# Nanobody design against the Streptomyces proteinase inhibitor SMPI

A tryptophan on one of the target's strands is the landmark of this site, with a phenylalanine, a second tryptophan and several arginines in the surrounding surface. The target is proteinase inhibitor I36 SMPI from Streptomyces, and the binder is a 113-residue nanobody. All structures here are models, and every binding effect is predicted from them rather than measured.

Target sequence: MRKTFLAATLAATALVPATAPTSGAAPAAPQEPTAQEHSRSAPRSAPAGLAPCGAGQLCLWAKSDFTGARQVHELSTVDIESCVPLPAGHHAQALVNRTGRPVTTYQSAECAETGEFETYPGGGTWVPRSPYAVRAFKIWES

Starting nanobody: DVQLQASGGGSVQAGGSLRLSCVASQNISINAIVGWYRQVPGSQRERVALIFLENTDYAGSVEGRFTISRDNAKNSIYLQMNNLKPEDSAVYYCRAGDDDDYWGQGTQVTVSS

Backbone model:
Amino acid sequence: MRKTFLAATLAATALVPATAPTSGAAPAAPQEPTAQEHSRSAPRSAPAGLAPCGAGQLCLWAKSDFTGARQVHELSTVDIESCVPLPAGHHAQALVNRTGRPVTTYQSAECAETGEFETYPGGGTWVPRSPYAVRAFKIWES
Amino acid sequence: DVQLQASGGGSVQAGGSLRLSCVASQNISINAIVGWYRQVPGSQRERVALIFLENTDYAGSVEGRFTISRDNAKNSIYLQMNNLKPEDSAVYYCRAGDDDDYWGQGTQVTVSS
Repeated sequence: MRKTFLAATLAATALVPATAPTSGAAPAAPQEPTAQEHSRSAPRSAPAGLAPCGAGQLCLWAKSDFTGARQVHELSTVDIESCVPLPAGHHAQALVNRTGRPVTTYQSAECAETGEFETYPGGGTWVPRSPYAVRAFKIWES
Repeated sequence: DVQLQASGGGSVQAGGSLRLSCVASQNISINAIVGWYRQVPGSQRERVALIFLENTDYAGSVEGRFTISRDNAKNSIYLQMNNLKPEDSAVYYCRAGDDDDYWGQGTQVTVSS
């Protein structure tokens, strides 16, 4: 399935008459504005089509060998040391841990250790073929 | 979107070598998982080799004979195939990975005994 959304947006700018200049064009201090520009998935201005797992991310694929539907979880938005179940009906068979933190994957959607589980280091560890269907994970502080 | 162009296939005798190339129409991020797959008629496409950063993963049937590499400056992915065997005959496809399947059009490799 191809991600082919081209949205050309034409914005008509209303021209306002010139205002008296101020030397206070000292920049809008980057301030503030919105409390935070959230970037969903945090894509930069670079083309994103071939960047499946960047720094700070935990990436999960539904099928082995990094195929099928992909989920991306940013370390900055995930509750640390809390069980994060995958959406209902979803699982993962491959993953890359680039969060910089240990990540435990679980066969149990409740992160129960009565099923299969395994902890992977955060330095770019990749798992092309999980030996079990991953239904939840935890990201640890250390 | 991203287009992948595979080339370098051909006919060789067993024991020979070939080098496949796959050129992407856009820069391929160093964070991308990329690789090669192959397919013979009547079978499913199978993984041959994957590369991500400094990690490589090979199918057992090609390990030690094939080497995957990439050249980020040329937006290219390569598969060096040595000591080719008749069972390596297939159409070889490159893949650049996210949850969409970006595939090259394939290049035929034929190894005669």

Numbering runs sequentially along each chain and follows no antibody scheme. In the starting model, the binder's CDR2 covers that tryptophan, Trp126, while CDR1 lies along the target loop from Leu50 to Gly54 and reaches Trp61 and Phe66. Binder Arg47 and Asp57 form salt bridges with target Asp65 and Arg129, respectively. Each variant is built on, and compared with, the best design so far, called the baseline.

## 1. Tyr102Glu

Predicted binding is stronger with Tyr102Glu. The CDR3 tyrosine only grazes target Gly49 and Leu50, and the glutamate makes no lasting contact at all. The ring evidently contributes little, though the contacts do not explain the gain. The swap joins the baseline.

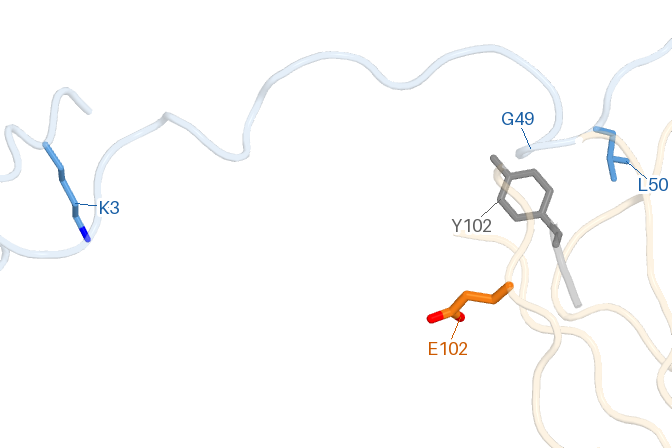
Tyr102Glu near target Gly49 and Leu50, with the old side chain in gray, the new one in orange and target residues in blue. Each close-up shows one of several predicted models, with close polar atoms joined by dashes; the description keeps to bonds found in a majority of the models.

## 2. Asp57Ser + Asp99Ser

With Asp57Ser + Asp99Ser, computed binding goes down sharply. In CDR2, serine at 57 still rests on target Trp126 and no longer puts a like charge near Asp65, but it cannot form the salt bridge to Arg129. In CDR3, position 99 trades a hydrogen bond to the target's Gly68 backbone for contact with Pro47. Either loss could matter, and neither swap is kept.

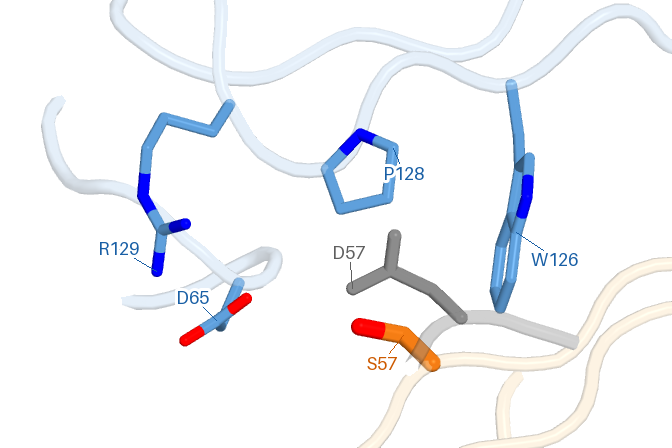
Asp57Ser with target Asp65, Trp126, Pro128 and Arg129.

## 3. Leu53Tyr + Asn55Pro

The CDR2 pair Leu53Tyr + Asn55Pro weakens the modelled interaction. Leucine lies against target Arg98, whereas tyrosine hardly reaches it, and binder Phe52 loses that arginine too. Proline keeps the contact with target Trp126, and binder Tyr37 gains a hydrogen bond to the Asp65 backbone. Looser packing around Arg98 or a stiffened loop may be responsible. The baseline stands.

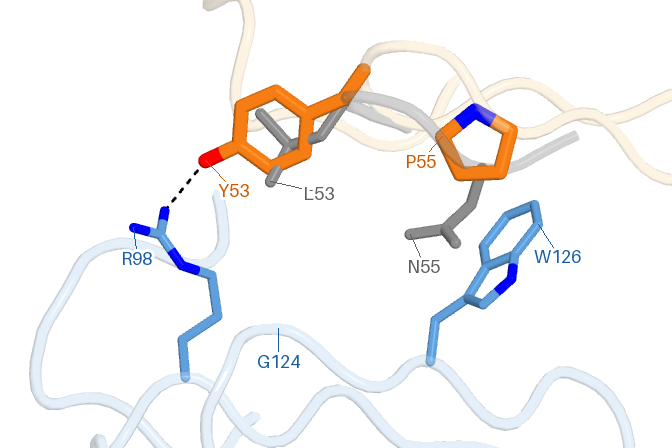
Leu53Tyr + Asn55Pro with target Arg98, Gly124 and Trp126.

## 4. Ala32Ser

Ala32Ser leaves predicted affinity about the same. This CDR1 alanine brushes target Leu50 and Pro52, and serine adds only a light touch on Ala51. The hydroxyl seems to fit without finding a partner. Alanine stays.

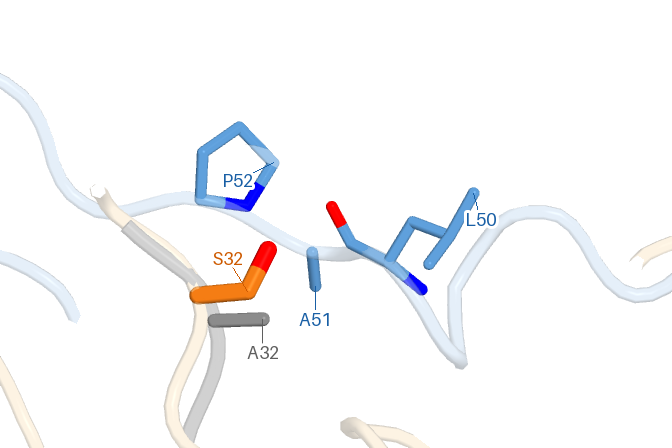
Ala32Ser beside target Leu50, Ala51 and Pro52.

## 5. Asp57Gln

Predicted affinity is much lower for Asp57Gln. Glutamine sits against target Trp126 and Pro128 but, being neutral, gives up the Arg129 salt bridge. Binder Leu53 also leaves target Arg98, and new contacts from binder Tyr37 and Arg95 do not compensate. Together with the serine variant, this suggests that pairing with Arg129 is worth more than relieving repulsion from Asp65. Aspartate is retained.

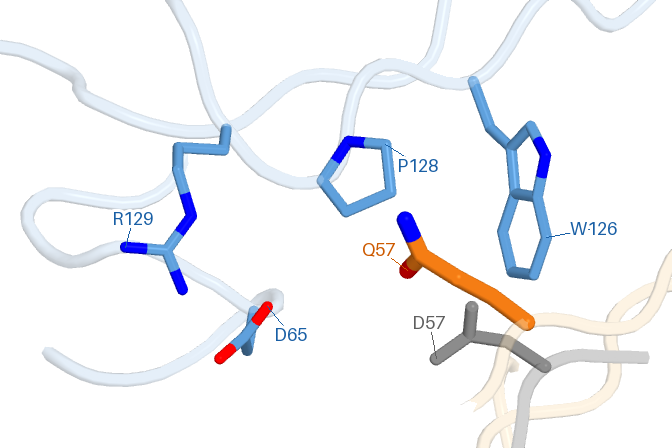
Asp57Gln with target Asp65, Trp126, Pro128 and Arg129.

## 6. Asn31Leu

Asn31Leu is predicted to destabilize the complex greatly. The CDR1 asparagine nestles against target Pro52, Cys53 and Gly54, with a main-chain hydrogen bond to Cys53 and another hydrogen bond to Arg98. Leucine is similar in size but has no polar group to offer the arginine. The variant cannot be placed reliably, so that explanation rests on the old contacts alone. It is dropped.

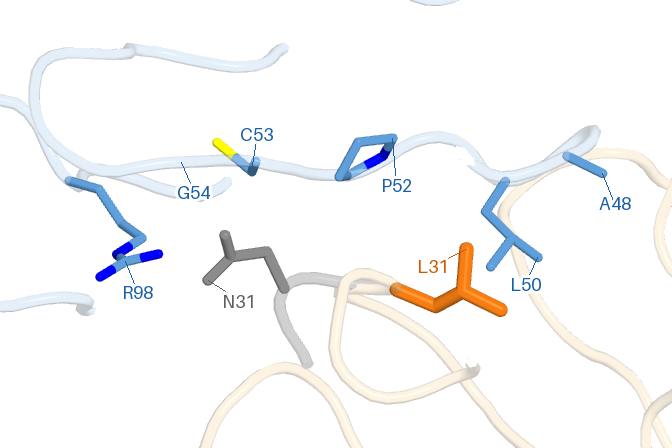
Asn31Leu laid onto the earlier design's pose, with target Pro52, Cys53, Gly54 and Arg98.

## 7. Gly97Phe

Computed binding falls steeply with Gly97Phe, in CDR3. Like glycine, the phenylalanine only skims target Gly49 and Leu50. The nanobody shifts, breaking binder Asn31's main-chain bond to target Cys53 and binder Leu53's contact with Arg98. The ring may displace the binder without finding a place to pack. The baseline is unchanged.

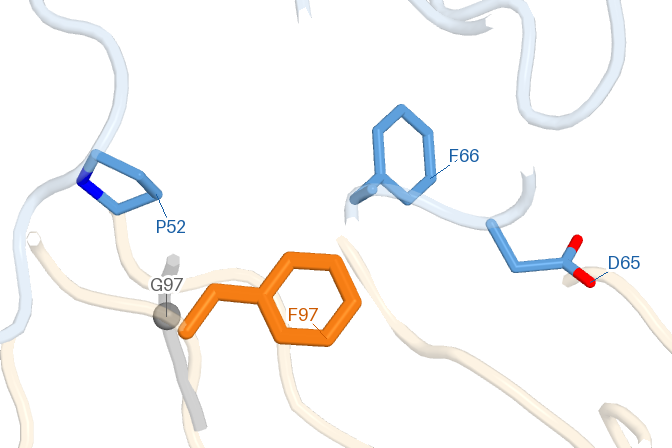
Gly97Phe, with the old binder laid onto the new pose, near target Pro52, Asp65 and Phe66.

## 8. Phe52Tyr + Gly97Val

The modelled interaction gets much stronger with Phe52Tyr + Gly97Val. In CDR2, tyrosine keeps the ring's packing on target Val96 and Trp126 and adds hydrogen bonds to Arg98 and the Cys53 backbone, as its hydroxyl allows. Valine, more compact than the phenylalanine tried at 97, settles onto target Pro52.

The pose moves. Binder Ile33 gains contact with Pro52, and binder Arg95 bonds to the backbone of target Asp65 and Phe66. Binder Asn31 loses Pro52 and its main-chain bond to Cys53, and Arg47 no longer packs against Asp65. Both swaps look useful, but their shares cannot be separated, and they enter the baseline together.

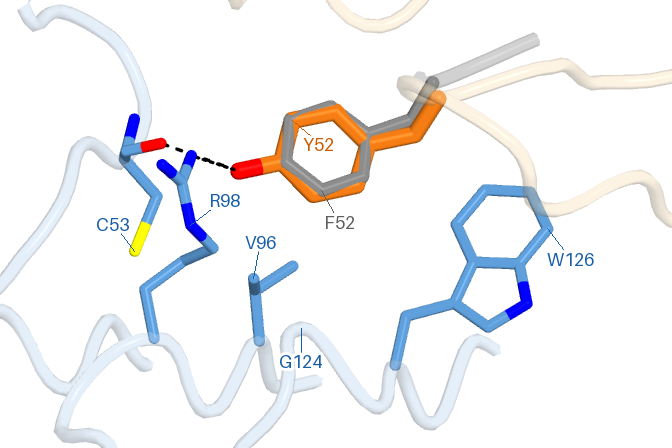
Phe52Tyr with target Cys53, Val96, Arg98 and Trp126.

## 9. Ile33Leu

Ile33Leu makes predicted binding far weaker. This CDR1 isoleucine fits among target Pro52, Trp61 and Phe66, and the leucine variant has no dependable pose. Since the two side chains differ only in branching, the patch probably demands a particular shape as well as hydrophobicity. Isoleucine remains.

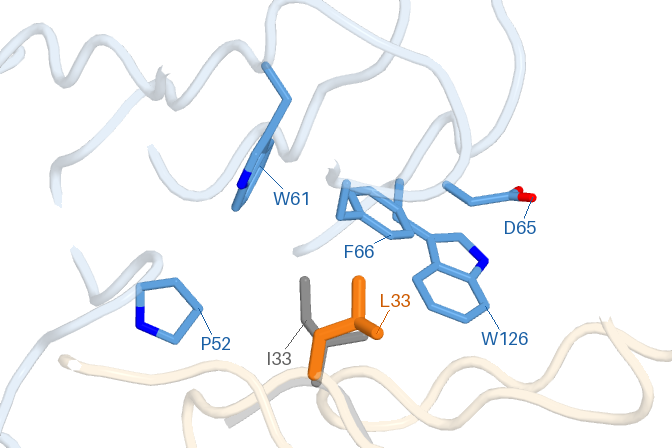
Ile33Leu laid onto the earlier design's pose, with target Pro52, Trp61 and Phe66.

## 10. Leu50Val

For Leu50Val, in the binder's CDR2, predicted affinity is far lower. Leucine spans target Asp65, Phe66 and Trp126, while the shorter valine reaches only the tryptophan. The binder shifts, and its Tyr52 and Leu53 both lose hold of target Arg98. Length appears necessary to bridge the two aromatic rings, and leucine is kept.

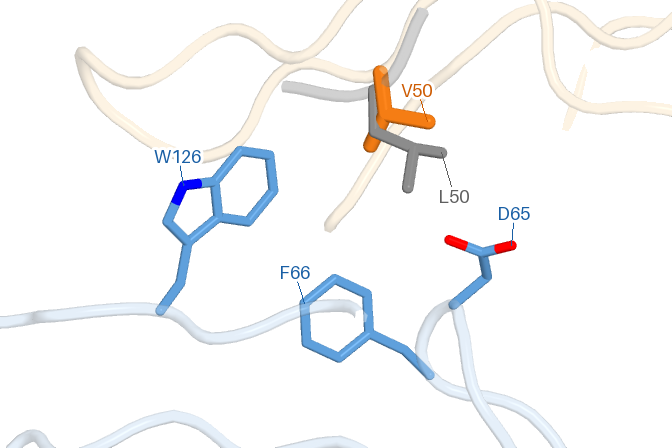
Binder Leu50Val with target Asp65, Phe66 and Trp126.

## 11. Ser29His

Computed binding goes down with Ser29His, in CDR1. Histidine preserves serine's hydrogen bond to the backbone of target Gly49 and adds some packing there, so the contacts give no clear reason for the decline. The swap is not carried forward.

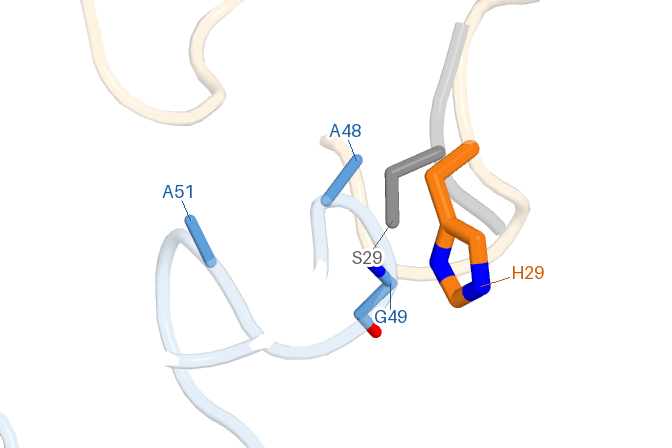
Ser29His beside target Ala48, Gly49 and Ala51.

## 12. Ser29Ala

Ser29Ala weakens the modelled interaction considerably. Alanine makes no stable contact, the bond to target Gly49 disappears, and the pose shifts. Binder Asn31 and Tyr52 lose their hydrogen bonds to target Arg98, and Tyr52 also loses its bond to Cys53. As both larger and smaller replacements fare worse, serine may help set the position of CDR1. It stays in place.

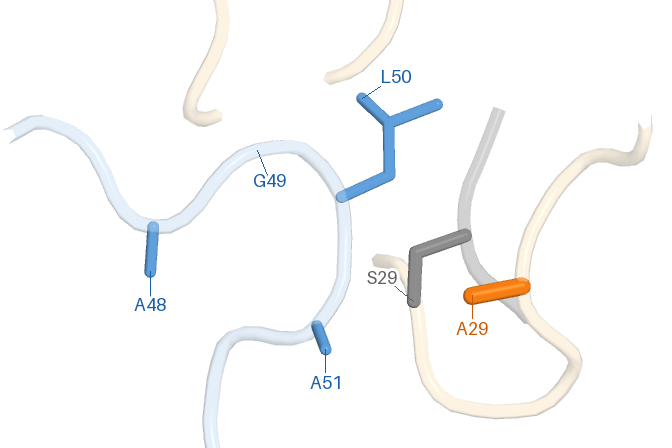
Ser29Ala beside target Gly49, Leu50 and Ala51.

## 13. Asp101Asn

Asp101Asn is predicted to stabilize the complex. The CDR3 aspartate makes only glancing contact with target Phe66 and Thr67, and asparagine has no persistent contact, so the effect is probably indirect.

In the shifted pose, binder Val2, Asn31 and Arg47 gain packing on target Leu50, Gly54 and Asp65, respectively. Binder Leu50 and Arg95 lose their contacts with Asp65, and Tyr52 loses its hydrogen bond to Arg98. No single exchange clearly accounts for the gain. This variant becomes the baseline.

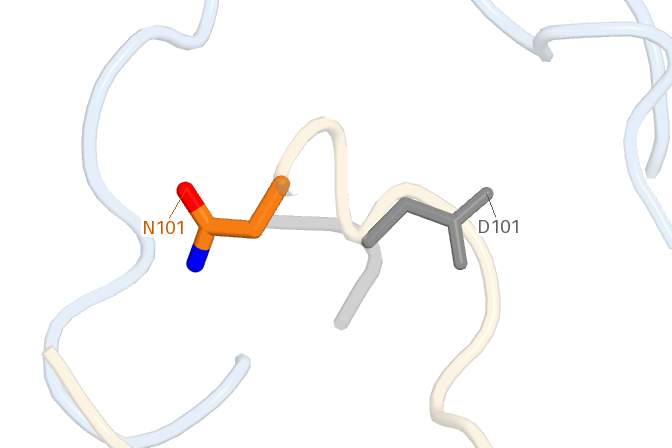
Asp101Asn, with the old binder laid onto the new pose and no target residue close enough to draw.

## 14. Ile33Phe + Asn55Lys

Predicted binding is much weaker with Ile33Phe + Asn55Lys. Isoleucine had fitted against target Pro52, Trp61 and Phe66, while asparagine had rested on Trp126 and bonded to the Gly124 backbone. The variant yields no trustworthy pose. An oversized ring at 33 would agree with the sensitivity seen for leucine, but the long, charged lysine could also be at fault. Both are discarded.

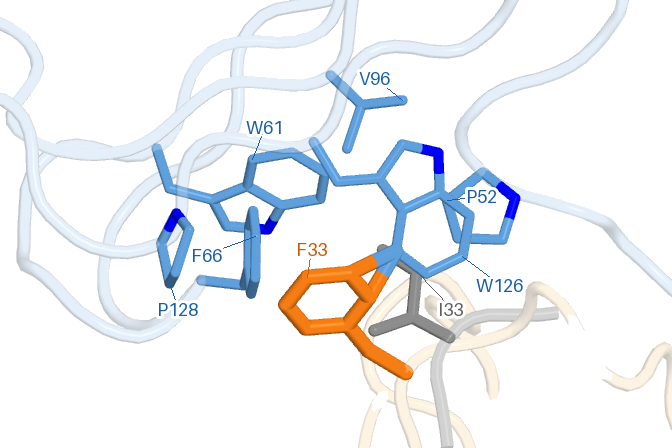
Ile33Phe with target Pro52, Trp61, Phe66 and Trp126.

## 15. Ile51Val

With Ile51Val, computed binding drops a long way. Either residue at this CDR2 position scarcely touches target Trp126, yet the pose changes. Direct contacts do not explain the result, although isoleucine may support the loop from within the nanobody. The baseline holds.

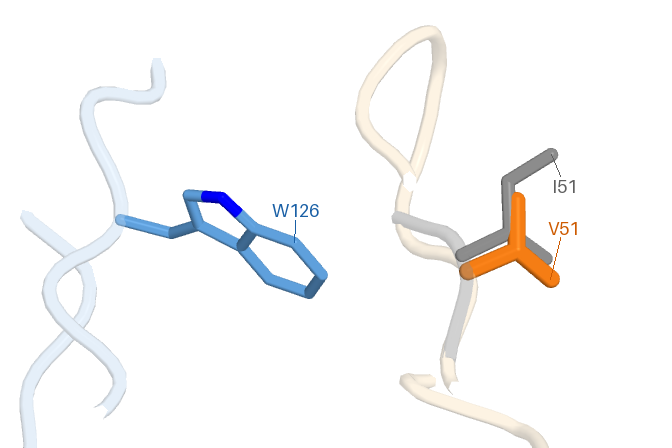
Ile51Val near target Trp126.

## 16. Asn31Gly

Asn31Gly brings a large fall in predicted affinity. Asparagine packs against target Cys53 and Gly54 and hydrogen-bonds to Arg98 and the Cys53 main chain, whereas glycine merely brushes Pro52 and Cys53. Binder Ile33 and Asp98 also lose packing on target Pro52 and Arg70, respectively. With the leucine result, this suggests a need for both asparagine's shape and its polarity. The swap is rejected.

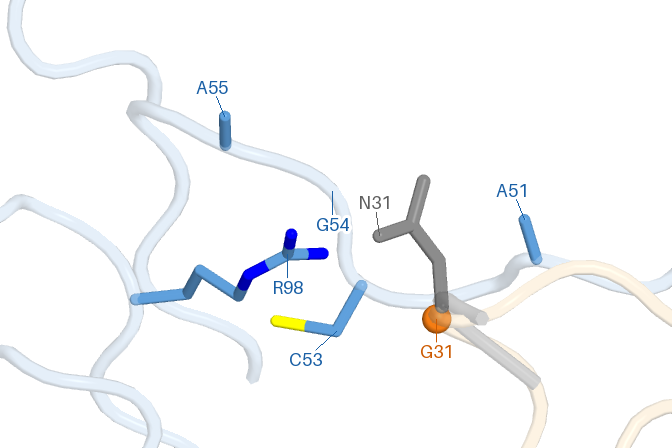
Asn31Gly with target Cys53, Gly54 and Arg98.

## 17. Tyr52Phe + Val97Gly

The modelled interaction gets far weaker with Tyr52Phe + Val97Gly, which restores two starting residues. Phenylalanine lies against target Val96, Arg98 and Trp126 but has no hydroxyl for the Cys53 backbone. Glycine gives up valine's packing on target Pro52 and Phe66. As the pose shifts, binder Ile33 leaves Pro52, and binder Asp98 loses its hydrogen bond to Trp61 and its packing on Arg70. This supports the tyrosine and valine as a pair, and both stay.

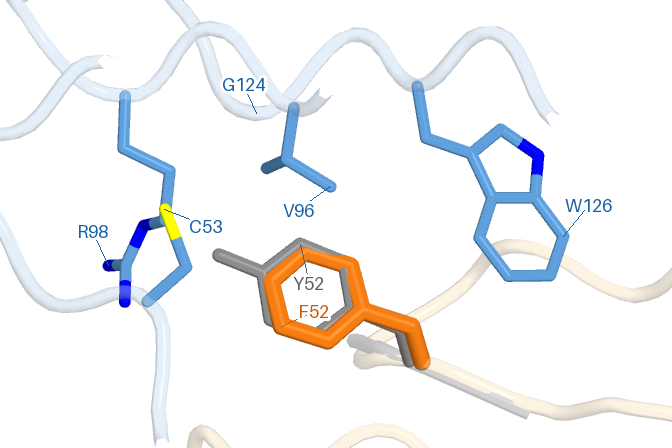
Tyr52Phe with target Cys53, Val96, Arg98 and Trp126.

## 18. Leu50Val + Asn55Tyr

Leu50Val + Asn55Tyr is predicted to destabilize the complex severely. In the baseline, binder Leu50 bridges target Phe66 and Trp126, and Asn55 touches Trp126 while bonding to the Gly124 backbone. No convincing pose emerges for the variant. Valine at 50 is already costly alone, so the tyrosine's own effect is unknown. Neither is adopted.

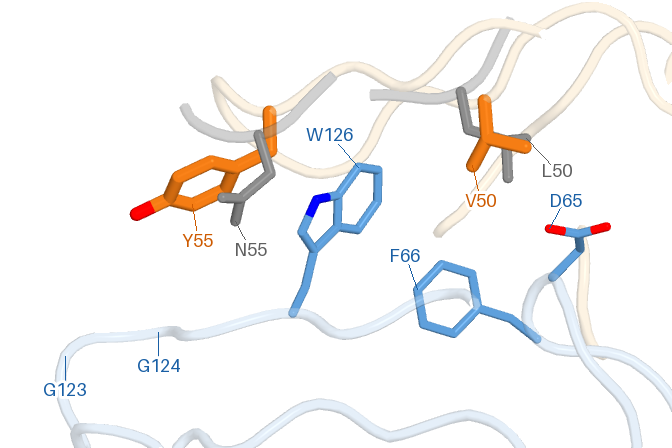
Leu50Val + Asn55Tyr with target Phe66, Gly124 and Trp126.

## The resulting design

The best design is variant 13, which carries Phe52Tyr + Gly97Val + Asp101Asn + Tyr102Glu. Its predicted binding is much stronger than the starting nanobody's, and its interface is modelled with confidence.

Final nanobody: DVQLQASGGGSVQAGGSLRLSCVASQNISINAIVGWYRQVPGSQRERVALIYLENTDYAGSVEGRFTISRDNAKNSIYLQMNNLKPEDSAVYYCRAVDDDNEWGQGTQVTVSS

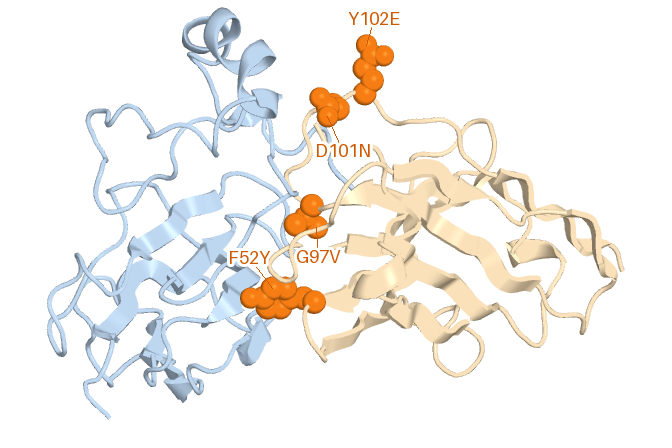
The whole final complex, with the target in pale blue, the binder in pale orange and side chains that differ from the start as orange spheres.

## What this target wants from a binder

The predictions favor closely fitted hydrophobic side chains on the target's rings: isoleucine at binder position 33 against Pro52, Trp61 and Phe66, and leucine at 50 across Phe66 and Trp126. They also favor, as a pair, valine at 97 on Pro52 and Phe66 and tyrosine at 52, which packs on Val96 and Trp126 while bonding to the Cys53 backbone.

Around that core, the models prefer specific polar partners: binder Asn31 for target Cys53 and Arg98, Ser29 by the Gly49 backbone, and Asp57 for Arg129. Salt bridges from binder Arg47 to target Asp65 and from binder Asp98 to target Arg70 complete the interface, though neither binder residue is varied here. Binder Leu53 and Asn55 change only in pairs, leaving their individual needs uncertain. At 101 and 102, asparagine and glutamate are favored despite making no steady contact.

On the binder, the predictions argue against neutralizing Asp57, replacing Asn31 or Ser29, and putting a large ring at 97. Even conservative swaps at 33, 50 and 51 carry a heavy predicted cost, so matching hydrophobicity without matching shape appears insufficient for this site.